How does an antibody grip a surface whose nonpolar side chains lie scattered among charged ones? This site on an archaeal MoaD/ThiS family protein mixes methionine, leucine and phenylalanine with lysines, arginines and acidic residues, so a binder must cover the oily patches while leaving the charges water or a partner.

Target sequence: MKVRIEFYATLREKYGKSIEVECDSTLRGAFMAAAEKLGKDFLKEVFDERGNFRDDRIITVNGRNIKDEMIEKLSENARIAVFPPVAGG

Starting antibody Fv: VH: QVQLQESGPGLVKPSETLSLTCTVSGFSVSSYSNHWVRQAPGKGLEWLGVIDRSGRTTYNTPFTSRLTISVDTSKNQFSLKLSSVTAADTAVYYCARESELVIDHWGQGTLVTVSS VL: EIVLTQSPDFQSVTPKEKVTITCRASQSVFIYLHWYQQKPDQSPKLLIKHAKILDSGIPSRFSGSGSGTDFTLTINSLEAEDAATYYCQQNYTDLYTFGQGTKLEIK

Binder residues are marked VH or VL, all others belong to the target, and numbering is sequential along each chain. All structures and outcomes here are computed predictions, not measurements. Each design is compared with its parent, the best design so far.

What happens with VL Phe30Thr, which replaces a CDR-L1 ring resting against target Leu43, Lys44 and Phe47?

Result: The design ranks far worse and cannot be placed reliably on the target. Threonine is probably too small to cover this patch.

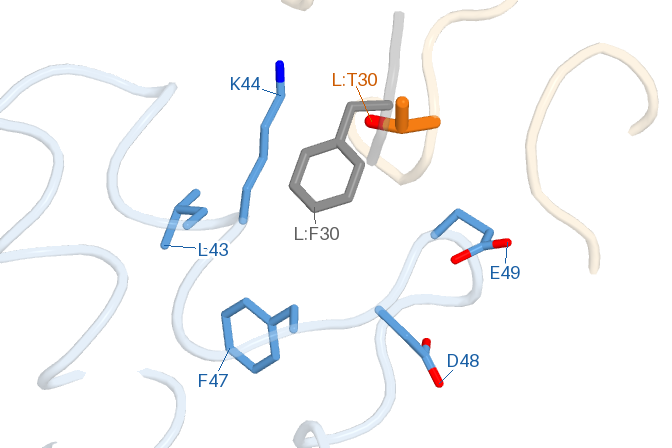
VL Phe30Thr beside target Leu43, Lys44 and Phe47, with the old side chain gray, the new one orange and target residues blue. Each close-up shows one of several predicted models, with close polar atoms joined by dashes; the description keeps to bonds found in a majority of the models.

VL Tyr32 lies against target Lys40 and Leu43 and hydrogen-bonds to the Lys40 backbone, while VL Thr93 only grazes Lys40. What do VL Tyr32Arg and Thr93Val do?

Result: Predicted binding is greatly reduced, and no dependable complex emerges. Arginine may be repelled by Lys40, though either mutation could be responsible.

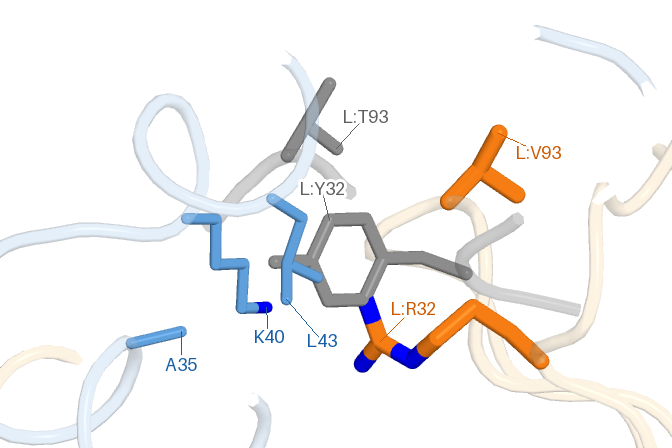
VL Tyr32Arg and Thr93Val near target Ala35, Lys40 and Leu43.

In CDR-L3, VL Asn91 makes a backbone hydrogen bond with target Lys40, which VL Tyr96 just brushes. How do VL Asn91Ser and Tyr96Leu fare?

Result: They rank far worse, leaving the binding geometry uncertain. The original side chains may support the loop's shape.

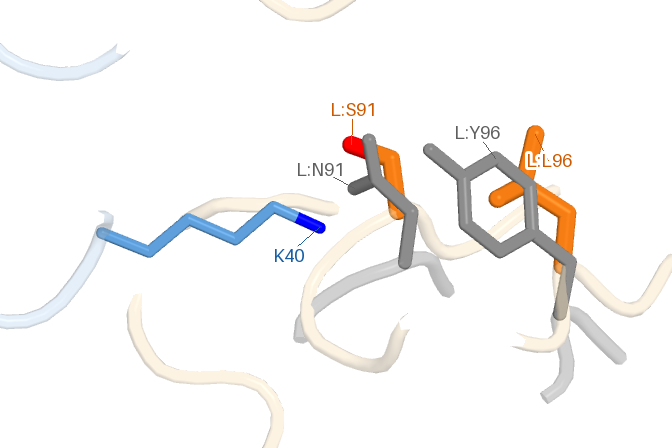
VL Asn91Ser and Tyr96Leu around target Lys40.

What about VL Tyr32Phe, which removes the hydroxyl from the residue hydrogen-bonded to the target Lys40 backbone?

Result: This design is predicted to bind more tightly and becomes the parent. The ring still meets Lys40 and Leu43, although the hydrogen bond goes and VL Phe30 loses Phe47. Perhaps that bond does not repay the cost of stripping water from the hydroxyl.

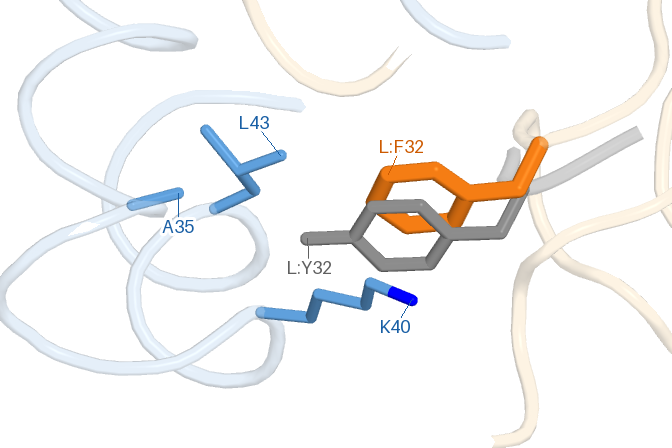
VL Tyr32Phe with target Ala35, Lys40 and Leu43.

VL Ile31 now touches target Phe47, and VL Phe32 touches Lys40 and Leu43. What follows from VL Ile31Pro with Phe32Leu?

Result: The pair ranks far worse. VL Leu32 keeps the ring's partners and VL Pro31 meets Leu43, but VL Phe30 loses Leu43 and Lys44. Proline may distort CDR-L1, though this design does not isolate it.

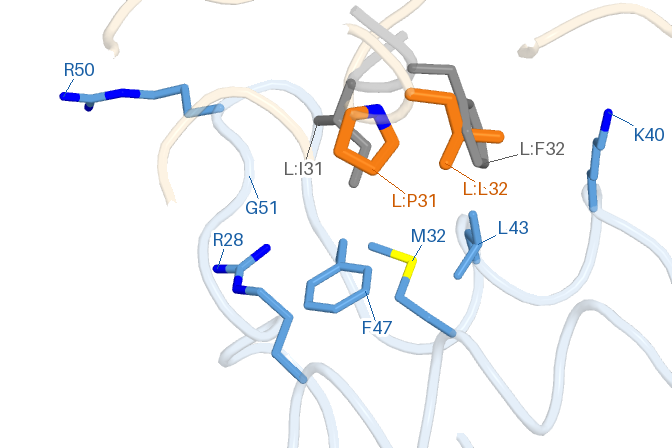
VL Ile31Pro and Phe32Leu near target Lys40, Leu43 and Phe47.

In CDR-L2, VL His50 sits against target Met32. How does VL His50Leu compare?

Result: It is predicted to bind much more weakly. Leucine still touches Met32, and other residues even gain contacts, so the contacts do not explain the loss.

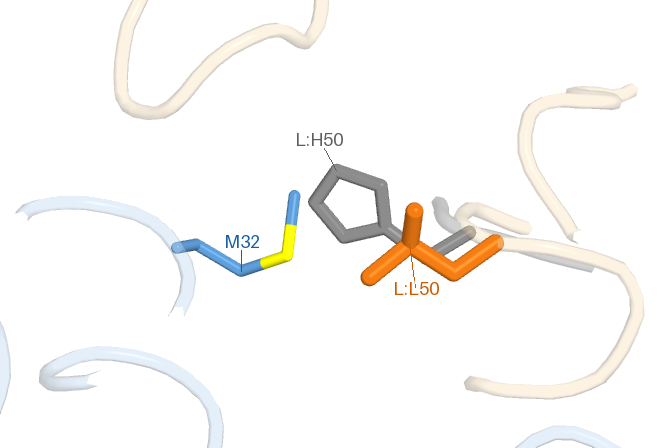
VL His50Leu beside target Met32.

VL Ala51 has no consistent target contact, and VL Ile53 leans on Arg28. What comes of VL Ala51Leu with Ile53Thr?

Result: Predicted binding is improved, and both mutations carry forward. VL Leu51 reaches Arg50, VL Thr53 hydrogen-bonds to Arg28, and VL Lys52 no longer sits close to the like charge of Arg28. Added packing, a better polar match or both may account for the gain.

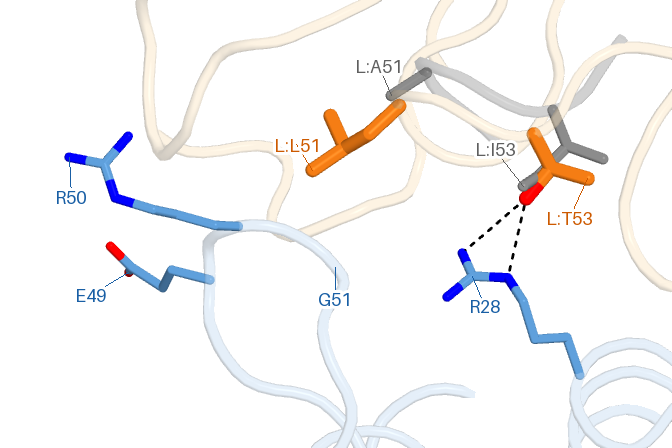
VL Ala51Leu and Ile53Thr with target Arg28 and Arg50.

VH Leu101 in CDR-H3 covers target Ala35, Glu36 and Lys40, while VL Leu51 meets Arg50. What if VH Leu101Gly is paired with VL Leu51Ile?

Result: The design ranks worse. VL Ile51 retains Arg50, but VH Gly101 only skims Glu36, and VH Glu100 loses Cys23 and Gly29. Lost CDR-H3 packing seems the likelier cause, though both mutations may contribute.

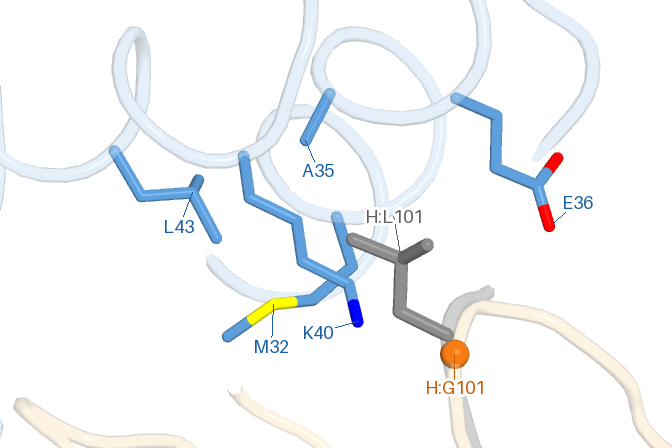
VH Leu101Gly near target Ala35, Glu36 and Lys40.

VH Glu100 touches target Cys23, Gly29 and Ala33, makes a backbone hydrogen bond with Glu36, and bonds to the Asp24 backbone close to that residue's negative charge. What does VH Glu100Tyr change?

Result: Predicted binding is essentially unchanged, so the parent stays. Tyrosine keeps these hydrogen bonds and lies against Cys23, Asp24, Met32 and Ala33. Removing the like-charge pairing is apparently not enough.

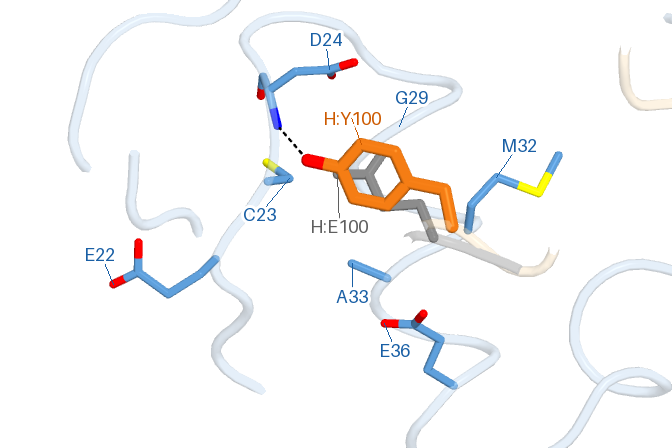
VH Glu100Tyr with target Cys23, Asp24, Met32 and Ala33.

VL Phe30 spans target Leu43, Lys44, Phe47 and Glu49, while VL Lys52 touches Gly51 and hydrogen-bonds to Asn52. How do VL Phe30Ile and Lys52Ser fare?

Result: Predicted binding is sharply reduced. VL Ile30 keeps only Lys44, VL Ser52 merely grazes Arg28, and VH Glu100 also loses contacts. Both replacements probably lack the reach of the originals.

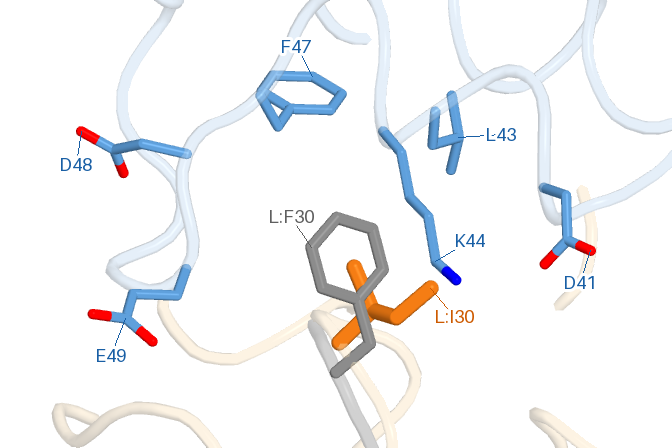
VL Phe30Ile facing target Leu43, Lys44, Phe47 and Glu49.

VL Leu51 rests on target Arg50, and VL Tyr92 hydrogen-bonds to Lys44. What is the effect of VL Leu51Arg with Tyr92Glu?

Result: This combination ranks far worse. VL Arg51 keeps Arg50 and bonds to its backbone, but VL Glu92 hardly reaches Lys40 or Lys44. The lost tyrosine bond or repulsion between the arginines could be to blame.

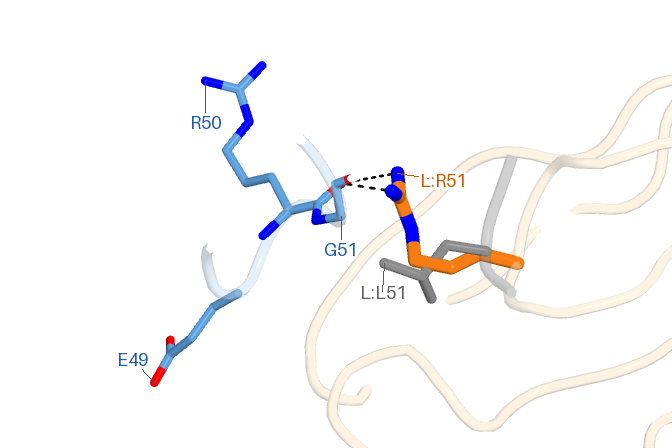
VL Leu51Arg beside target Glu49, Arg50 and Gly51.

With VH Glu100 bonded to the target Asp24 backbone and VL Phe32 against Lys40 and Leu43, what do VH Glu100Trp and VL Phe32Leu bring?

Result: The design ranks better and becomes the parent. VH Trp100 bonds to the Glu22 backbone instead, keeping Cys23, Ala33 and the Glu36 bond. VL Leu32 retains Lys40 and Leu43, VL Phe30 gains Asp48, and VL Lys52 again nears Arg28. The indole may usefully combine a broad face with a hydrogen-bond donor, but neither mutation can be credited alone.

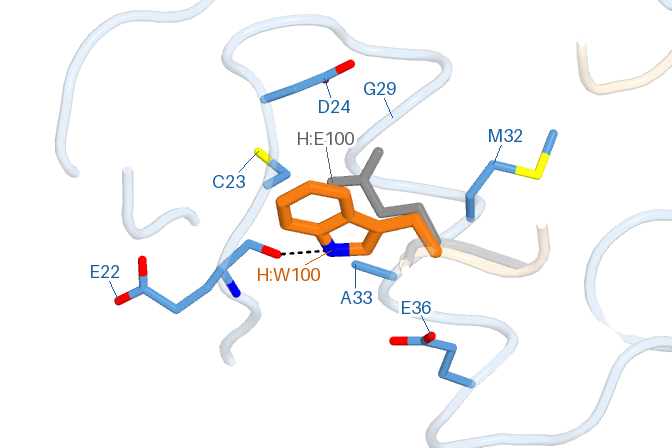
VH Glu100Trp with target Glu22, Cys23, Asp24, Ala33 and Glu36.

VL Phe30 now covers target Leu43, Lys44 and Phe47 through Glu49, and VL Ile31 touches Phe47. What about VL Phe30Tyr with Ile31Tyr?

Result: The design is predicted to bind far more weakly. VL Tyr30 bonds to the Phe47 backbone but leaves Leu43, while VL Tyr31 reaches Met32, Phe47, Glu49 and Gly51. Hydrogen bonds from VH Trp100 to Glu22 and VL His50 to Arg28 disappear, suggesting that the added bulk shifts the interface.

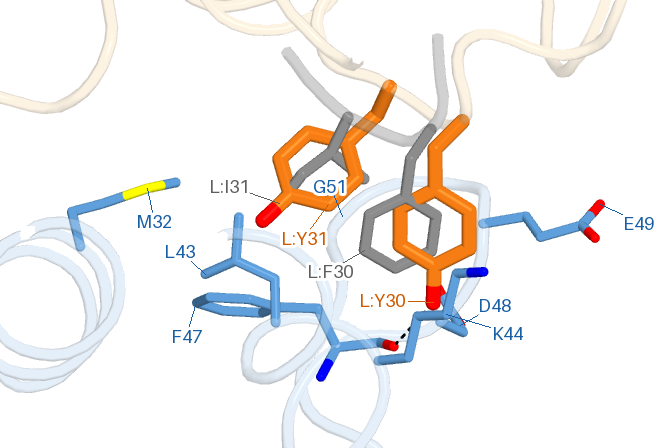
VL Phe30Tyr and Ile31Tyr near target Met32, Leu43, Phe47 and Glu49.

What does VL Ile31Pro do alone, replacing the side chain that touches target Phe47?

Result: It ranks worse. Proline meets Leu43 and Phe47, but VL Phe30 loses both, and VH Trp100 loses its Glu22 bond. As in the earlier proline design, a constrained backbone may displace the neighboring ring.

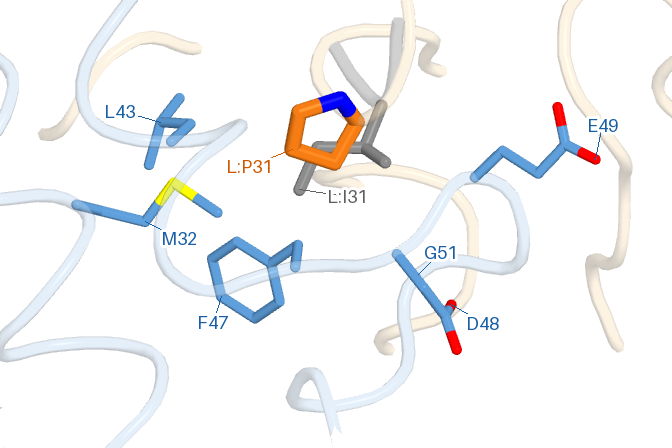
VL Ile31Pro beside target Leu43 and Phe47.

How does VL Leu51Ser fare, putting a small polar group where leucine meets target Arg50?

Result: Predicted binding is reduced. Serine makes no lasting target contact, VL Lys52 loses Gly51, and VL Tyr92 loses its Asp41 bond. This suggests that leucine's packing against Arg50 is useful.

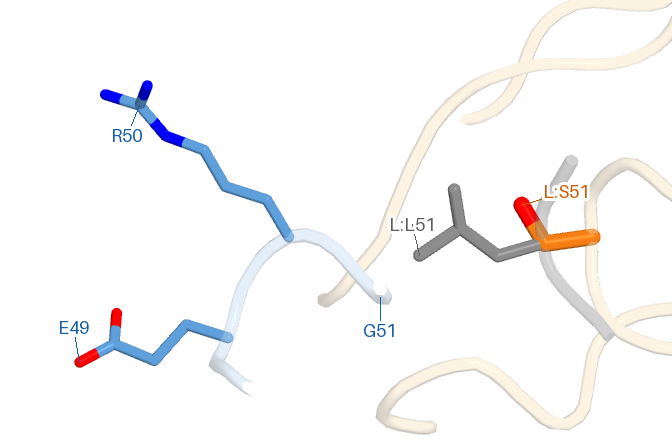
VL Leu51Ser near target Glu49, Arg50 and Gly51.

The best design overall carries VH Glu100Trp with VL Tyr32Leu, Ala51Leu and Ile53Thr. It ranks far better than the start, and its interface is predicted with confidence.

Final sequence: VH: QVQLQESGPGLVKPSETLSLTCTVSGFSVSSYSNHWVRQAPGKGLEWLGVIDRSGRTTYNTPFTSRLTISVDTSKNQFSLKLSSVTAADTAVYYCARESWLVIDHWGQGTLVTVSS VL: EIVLTQSPDFQSVTPKEKVTITCRASQSVFILLHWYQQKPDQSPKLLIKHLKTLDSGIPSRFSGSGSGTDFTLTINSLEAEDAATYYCQQNYTDLYTFGQGTKLEIK

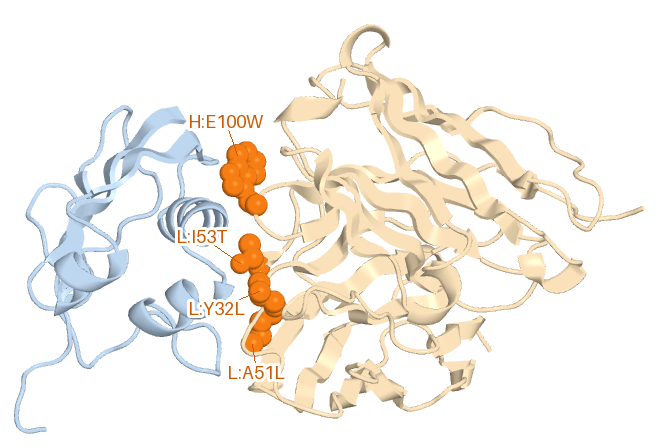
The final complex, with the target pale blue, the binder pale orange and side chains that differ from the start as orange spheres.

What, then, does this target want? In CDR-L1, the predictions favor nonpolar cover over target Lys40, Leu43, Lys44 and Phe47: phenylalanine at VL 30, isoleucine at VL 31, and phenylalanine or, alongside VH Trp100, leucine at VL 32. In CDR-L2 they favor VL His50 on Met32, VL Leu51 on Arg50, and hydrogen bonds from VL Lys52 to Asn52 and VL Thr53 to Arg28. In CDR-H3 they favor large side chains, with VH Trp100 by Cys23 and Ala33 and VH Leu101 by Glu36 and Lys40. VL Asn91 and Tyr92 supply hydrogen bonds to Lys40, Asp41 and Lys44.

The predictions disfavor VL Thr30, Pro31, Leu50 and Ser51. Less certainly, because the mutations come in pairs, they also argue against glycine at VH 101, tyrosines at VL 30 and 31, and new charges at VL 32, 51 or 92.